Biochemist: The target is a GIY-YIG domain-containing protein from bacteria, possibly one domain of a longer chain: MDDAYVYILRCSDNSLYTGWTNDIKNRLDKHNKGKGAKYTRARRPCKLVFYKKVNNKNKAMQIEYRIKRLNKKYKENIVDNFDRKKLELID
The starting binder is an 89-residue helical miniprotein: EEEDRDEDDESDDEIRAEIEKKMAKNRKKYKKMAKKIIENPEEIKELDIDELLDLLIAAGETHPELNEKIMKAFLRKISEEDDDDEESQ

This is the structural model for those sequences.
């Protein structure tokens, strides 16, 4: 029963970061406090612009890895088509 | 952009290496599948999220005309799968 999520952040230089986590709020807080990743630390603040709940850590990591390998235009397409009302549900 | 290989957890590096090997092995499979989907487009609906991503990566070099269909199917799948909780036991 472990919830897992794949997510994308919009960073301060307008770039995108893809990650996975069990807890989106905690992970976003870590990124913005400079405790998340080298990439996001240098590019704070970062905003959540996409997430997807998946069945487990293994699935999250598989999807995360694949999204990271997509051209930026496809990542932007994912973000552009994400229902922004869903960002309010993870409050 | 390029990522740090040790960002989240060092134990995960082995898992990521296995995912990379699996995707490399699957590349020929999904290039062949792209050809089949041109002949029978309804097969794209039977793929799950990670298969659609593998197909998008593999087909992007050889069959870029499929990319919009693959992406559309992926976006539909990713928006629909929030309801799996009904089957939890």
């Amino acid at each position: 029963m472990d919830d897992a999520y794949v997510y994308i952040l919009r960073c301060s230089d307008n770039s995108l970061y893809t990650g996975w986590t069990n807890d989106i709020k905690n992970r976003l807080d870590k990124h913005n406090k400079g405790k998340g990743a080298k990439y996001t630390r240098a590019r704070r603040p970062c905003k959540l612009v996409f997430y997807k709940k998946v069945n487990n850590k293994n699935k999250a990591m598989q999807i995360e890895y694949r999204i990271k390998r997509l051209n930026k235009k496809y990542k932007e397409n994912i973000v552009d088509n994400f229902d922004r009302k869903k960002l309010e549900l993870i409050d | 952009e390029e990522e740090d290989r040790d960002e989240d957890d060092e134990s995960d590096d082995e898992i990521r290496a296995e995912i990379e090997k699996k995707m490399a092995k699957n590349r020929k499979k999904y290039k062949k599948m792209a050809k089949k989907i041109i002949e029978n487009p309804e097969e794209i609906k039977e793929l799950d999220i990670d298969e659609l991503l593998d197909l998008l990566i593999a087909a992007g070099e050889t069959h870029p005309e499929l990319n919009e269909k693959i992406m559309k199917a992926f976006l539909r799948k990713i928006s629909e799968e929030d309801d799996d909780d009904e089957e939890s036991q």

Biochemist: Where does the binder sit?

Structural biologist: Mostly against target helices rich in lysine and arginine, with Met61, Ile63, Tyr65, Leu70, Tyr74 and Ile78 offering greasy or aromatic surface between the charges. Binder helices 1, 3 and 4 cover them. Structures and binding changes here all come from computation; nothing was measured.

Biochemist: The first step makes three replacements: Asp12Tyr and Glu20Lys in helix 1, and Asp48Pro in the loop before helix 3. How does it fare?

Structural biologist: Predicted affinity hardly moves, so the working design stays as it was. Asp12 and Asp48 lose salt bridges to target Lys57 and Lys59, while Tyr12 still packs on Met61. Glu20 gives up a hydrogen bond to target Tyr65, though Lys20 still touches that ring. A new salt bridge from binder Asp6 to target Arg27 may offset part of the loss.

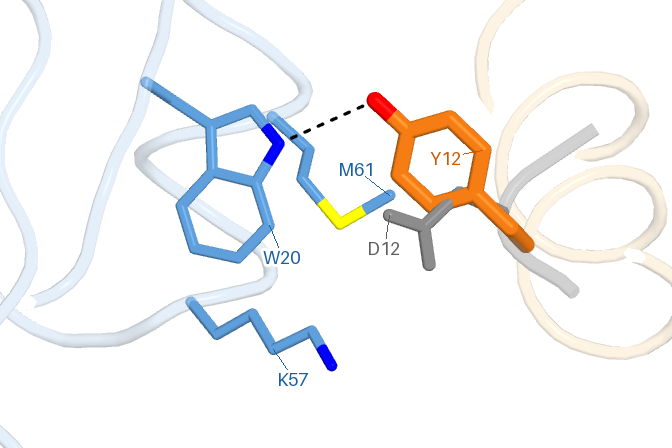
Asp12Tyr in close-up, old side chain gray, new one orange, and target residues Trp20, Lys57 and Met61 blue. These views use one predicted model apiece and draw its polar contacts as dashes; some don't hold up in repeat predictions, and the text doesn't count them.

Biochemist: Next come Ile15Leu and Glu20Phe in helix 1, with Leu53Asp in helix 3.

Structural biologist: This variant is predicted to bind far more weakly and is dropped. The model finds no placement it trusts, so there are no new contacts to read. In the working design, Leu53 lies against target Arg66 and Leu70. An acid there could pair with arginine but suits leucine poorly, which may contribute; the three replacements can't be separated.

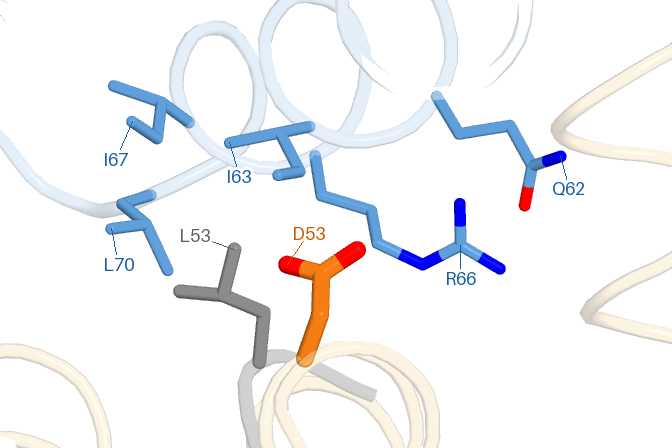
Leu53Asp, with the variant laid onto the earlier design's pose, near target residues Gln62, Ile63, Arg66, Ile67 and Leu70.

Biochemist: What about Glu1Asp at the tail, Ile19Leu in helix 1 and Asp48Ser?

Structural biologist: It ranks level with the working design, which is kept. Leu19 still packs on target Met61 and Gln62 but loses Tyr65, a small change between two greasy side chains of equal size. Ser48, like Pro48 earlier, lacks the salt bridge to target Lys59. Residue 1 touches nothing in either version.

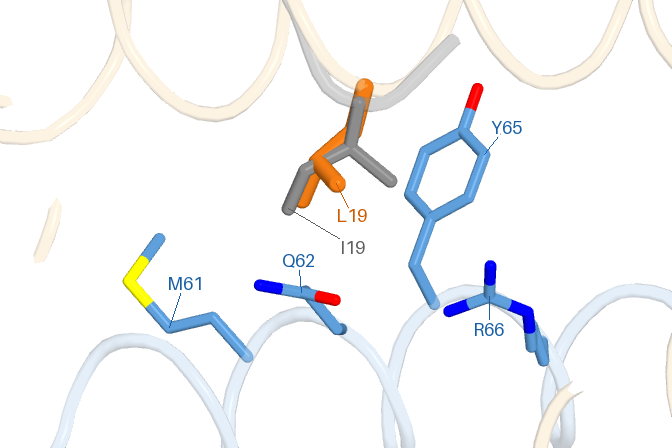
Ile19Leu beside target residues Met61, Gln62, Tyr65 and Arg66.

Biochemist: The following step combines Glu1Ala and Glu7Leu in the N-terminal tail with Met71Lys in helix 4.

Structural biologist: It is expected to be a weaker binder, and the working design stands. Leu7 actually gains contact, packing along target residues Lys35 to Lys38. Lys71, however, loses the packing on target Ile78 that Met71 had, keeping Tyr74 and Asn77. A charged side chain probably fits that greasy spot less well, but the trio was tried only together.

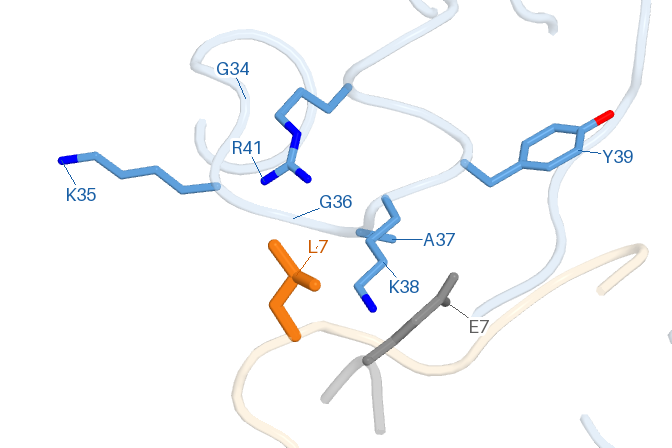
Glu7Leu near target residues Gly34, Lys35, Gly36, Ala37, Lys38, Tyr39 and Arg41.

Biochemist: Then Glu1Phe, Arg16Met in helix 1 and Lys77Glu in helix 4?

Structural biologist: No real change is predicted, and none of the three is carried forward. Met16 keeps Arg16's packing on target Met61 and adds Tyr65, as a flexible greasy side chain plausibly would. Elsewhere, Glu20 loses its hydrogen bond to Tyr65. Residue 77 only grazes target Lys52 before and after, and Phe1 finds no partner.

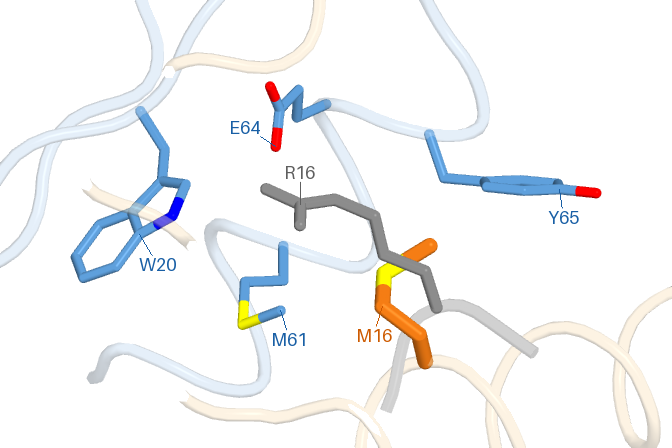
Arg16Met beside target residues Trp20, Met61, Glu64 and Tyr65.

Biochemist: Two tail replacements now, Glu2Thr and Glu3Asp.

Structural biologist: Predicted affinity is essentially unchanged, and the working design remains. Residue 2 has no steady partner either way. Residue 3 trades a glancing touch on target Lys68 for one on target Tyr17. With so little contact at stake, a flat result is unsurprising.

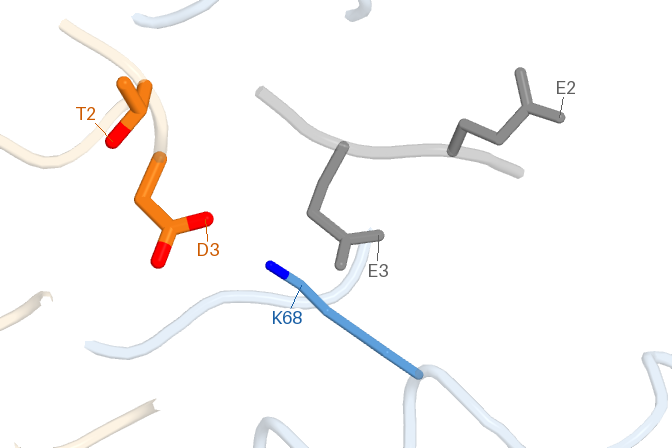
Glu2Thr and Glu3Asp, with the old binder laid onto the new pose, near target residue Lys68.

Biochemist: Next is Glu1Val with Leu53Asp and Met71Leu.

Structural biologist: It ranks far worse and is set aside. Again the model gives no trustworthy placement, so the new contacts are unknown. Leu53 and Met71 normally cover target Arg66, Leu70, Tyr74, Asn77 and Ile78. Leucine at 71 stays greasy, so the acid at 53 looks the likelier problem, but this step doesn't isolate it.

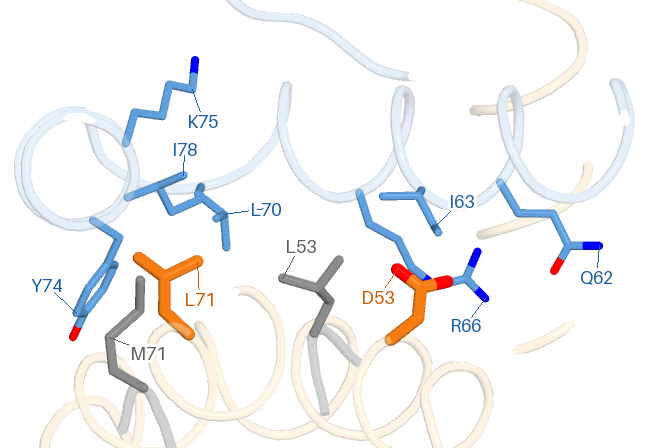
Leu53Asp and Met71Leu, with the variant laid onto the earlier design's pose, near target residues Gln62, Ile63, Arg66, Leu70, Tyr74, Lys75 and Ile78.

Biochemist: And Glu1Asn, Leu53Glu and Ile57Ala, the latter two in helix 3?

Structural biologist: Binding is predicted to weaken greatly, so the working design holds. No reliable pose emerges here either. Both Leu53 and Ile57 pack on target Leu70 beforehand; the replacements put a charge at one position and a much smaller side chain at the other. Either could cost greasy contact, and their shares are unknown.

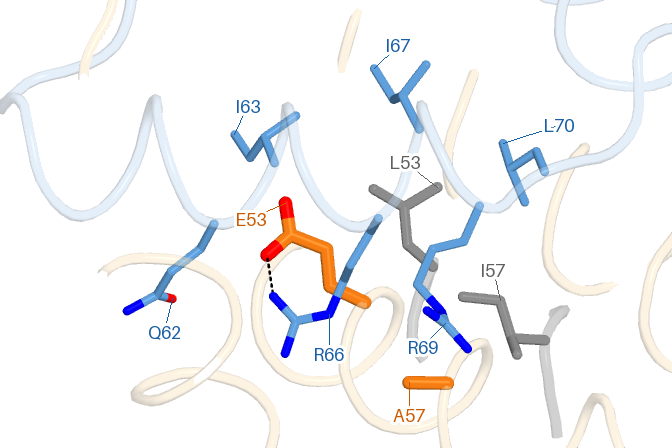
Leu53Glu and Ile57Ala near target residues Gln62, Ile63, Arg66, Ile67, Arg69 and Leu70.

Biochemist: Now Glu7His in the tail and Asp50Phe in helix 3.

Structural biologist: This pair is predicted to strengthen binding, and both replacements enter the working design. Asp50 gives up a salt bridge to target Lys59, but Phe50 spreads over Lys59, Gln62, Ile63 and Arg66. His7 packs on target Trp20 and hydrogen-bonds to Arg27. A broad aromatic ring plausibly suits this mixed surface, though the binder also shifts and the credit is shared.

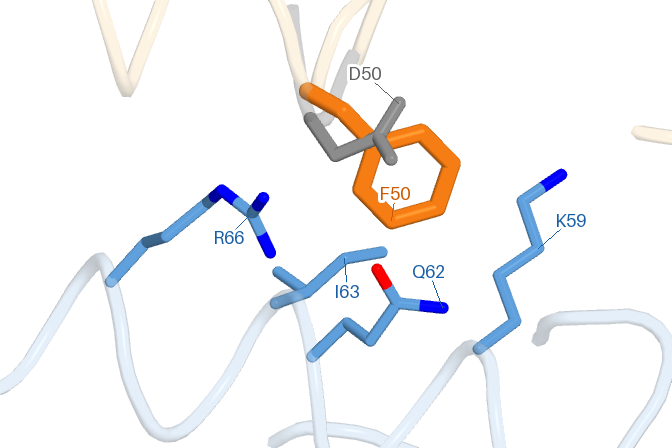
Asp50Phe over target residues Lys59, Gln62, Ile63 and Arg66.

Biochemist: On that new background, Asp4Ala and Asp8Glu in the tail, plus Met71Ala.

Structural biologist: It is expected to be a weaker binder, so the working design is unchanged. Ala71 keeps only target Asn77, losing Tyr74 and Ile78, and Ala4 no longer packs on target Lys38. Residue 8 has no steady contact either way. Alanine is probably too short to fill methionine's place, although the pose moves and Asp4Ala may also matter.

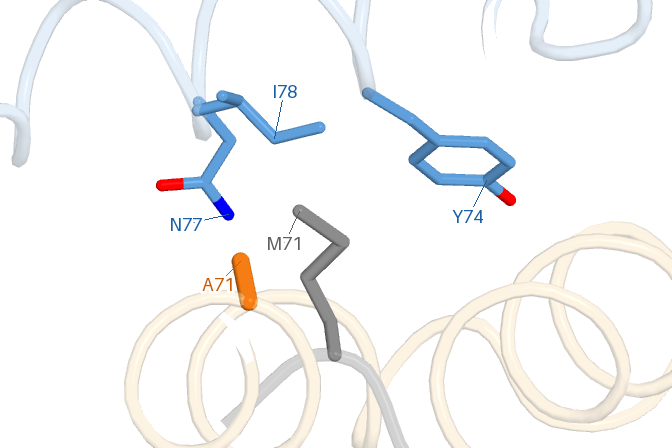
Met71Ala beside target residues Tyr74, Asn77 and Ile78.

Biochemist: What do Asp85Glu and Glu87Asp do, out at the C-terminal tail?

Structural biologist: Essentially nothing, by prediction, and neither is kept. Neither position holds a steady target contact before or after, and each replacement preserves the negative charge.

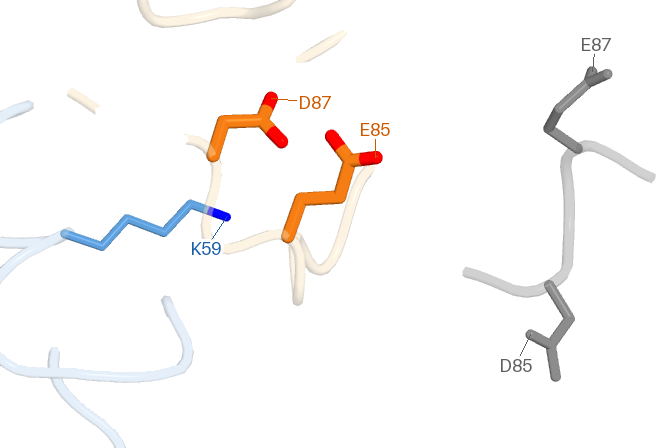
Asp85Glu and Glu87Asp, with the old binder laid onto the new pose, near target residue Lys59.

Biochemist: Next, Asn67Ala in helix 4, with Asp83Gly and Glu87Asp nearer the C-terminus.

Structural biologist: The variant ranks about equal, leaving the working design in place. Asn67 loses its hydrogen bond to target Tyr74, but Ala67 packs on that ring. One kind of contact may roughly replace the other. Residues 83 and 87 touch nothing steadily.

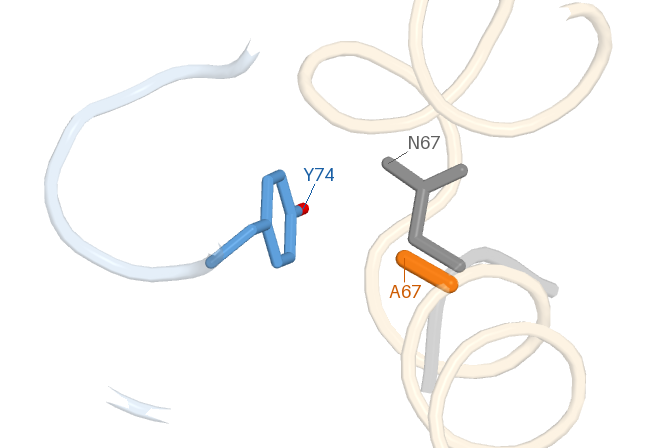
Asn67Ala beside target residue Tyr74.

Biochemist: Then Arg16Tyr in helix 1, Gly60Gln at helix 3 and Glu87Asp again.

Structural biologist: Predicted affinity rises, and all three are carried forward. Tyr16 keeps target Met61 and adds packing on Glu64 and Tyr65, with a hydrogen bond to Glu64. Gln60's side chain hydrogen-bonds to the backbone of target Arg69 and Asn71 and packs on Leu70, Asn71 and Tyr74, where glycine had barely reached. Larger side chains that also hydrogen-bond likely help, but the step doesn't divide the gain.

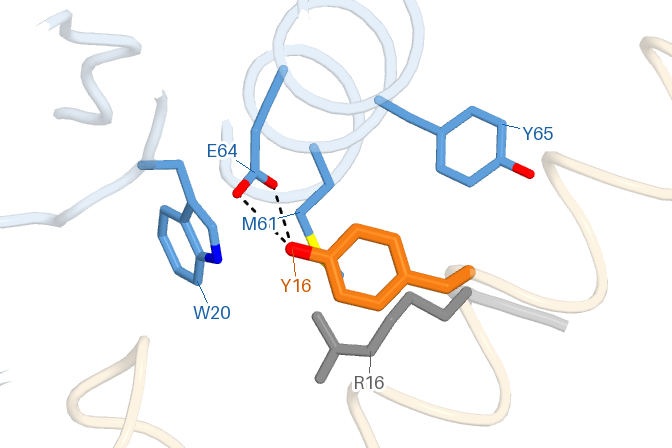
Arg16Tyr beside target residues Trp20, Met61, Glu64 and Tyr65.

Biochemist: Now Phe50Pro and Gln60Asn in helix 3, and Glu81Leu in helix 4.

Structural biologist: It ranks worse and is not adopted. Pro50 retains target Ile63 and Arg66 but loses Lys59 and Gln62. Asn60, one carbon shorter than glutamine, only grazes Asn71 and Tyr74. Leu81 does gain packing on target Lys86. The reduced reach at 50 and 60 may outweigh that, though the pose shifts too.

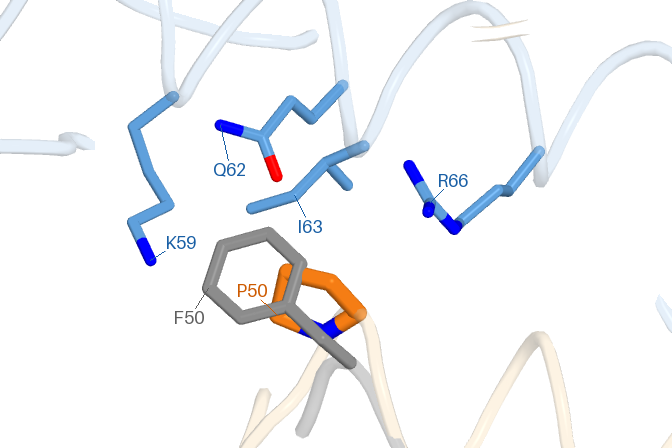
Phe50Pro near target residues Lys59, Gln62, Ile63 and Arg66.

Biochemist: Asp12Leu in helix 1, with Phe74Glu and Asp82Ser in helix 4?

Structural biologist: Binding is predicted to weaken, and the working design stays. Leu12 still packs on target Met61 but loses the salt bridge to Lys57. Glu74 no longer packs on target Ile78, and Ser82 loses its salt bridge to target Lys52. Losing charge pairs and greasy contact together could explain the fall, without showing which matters most.

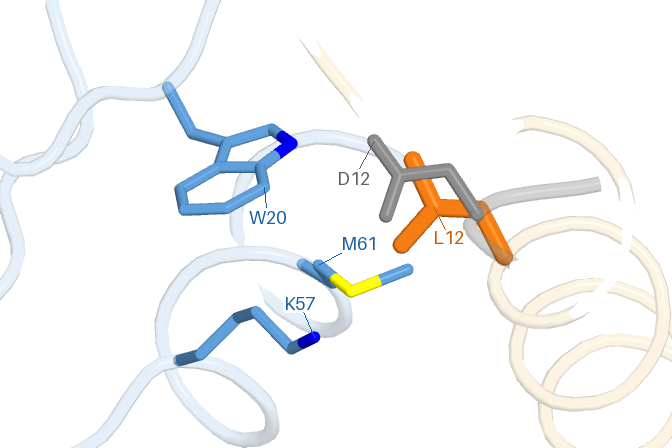
Asp12Leu near target residues Trp20, Lys57 and Met61.

Biochemist: Asp12Tyr returns, alongside Glu1Gln and Leu75Met in helix 4.

Structural biologist: The result is about even, so none is kept. Tyr12 gives up the salt bridge to target Lys57 but packs on Trp20 as well as Met61, perhaps a fair exchange. Met75 holds the same target residues as Leu75, Ile78 and Asn81. Residue 1 again makes no steady contact.

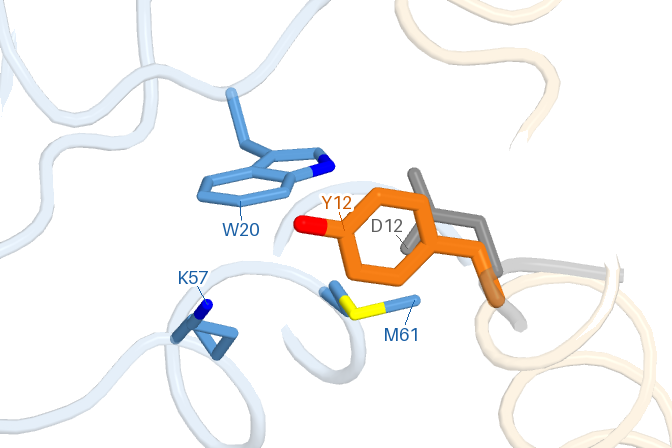
Asp12Tyr near target residues Trp20, Lys57 and Met61.

Biochemist: Next, Ile49Lys in helix 3, with Asn67Ala and Glu68Asp in helix 4.

Structural biologist: This is expected to be a stronger binder, and all three join the working design. Asp68 makes a salt bridge to target Lys73 and a hydrogen bond to Tyr74, where Glu68 had no steady contact. Ala67 keeps packing on Tyr74, and Lys49 now packs on target Ile63. The new charge pair is a plausible contributor, but the three arrive together.

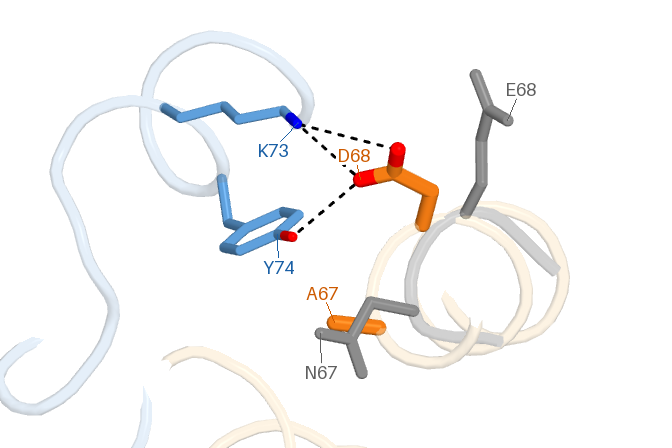
Asn67Ala and Glu68Asp near target residues Lys73 and Tyr74.

Biochemist: So which design is best overall?

Structural biologist: This one, predicted to bind far more strongly than the start: EEEDRDHDDESDDEIYAEIEKKMAKNRKKYKKMAKKIIENPEEIKELDKFELLDLLIAAQETHPELADKIMKAFLRKISEEDDDDEDSQ

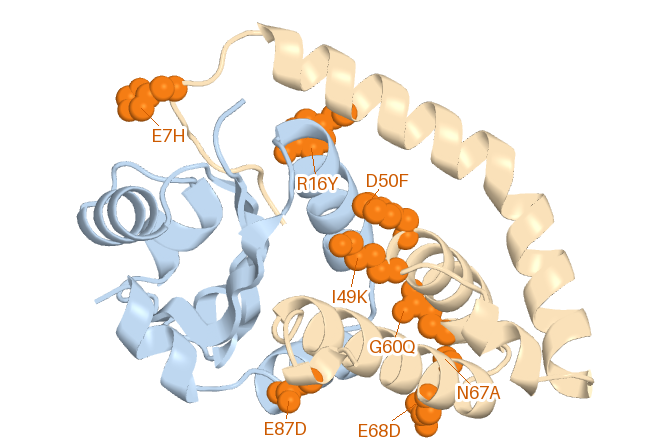
The whole final complex, target pale blue and binder pale orange, with side chains that differ from the start as orange spheres.

Biochemist: What does this target want from a binder?

Structural biologist: The predictions favor a greasy core ringed by well-placed acids. Binder positions 15, 19, 53, 56, 57, 71, 74, 75 and 78 carry most of that core. Leu53 looks most sensitive: an acid there features in every severe drop, though always in company. At 71, methionine's length and greasiness seem useful, since lysine and alanine both appear in weaker variants.

Biochemist: And around the core?

Structural biologist: Phenylalanine at 50 and tyrosine at 16 offer broad contact, and glutamine at 60 reaches the target's backbone; each arrived in a step that improved the prediction, but with partners. Acids suit the rim, where Asp54, Asp68, Glu81 and Asp82 meet target lysines or arginines. Not every salt bridge is essential: losing the one at 48 came with no clear change, and tyrosine can stand in for Asp12.

Biochemist: What should a designer avoid?

Structural biologist: Acids facing target Leu70 or Ile78, side chains too short to fill the greasy contacts, and proline at 50, with the caution that these were tested in combinations. Changes at residues 1, 2, 85 and 87, which have no steady contacts, offer little to gain.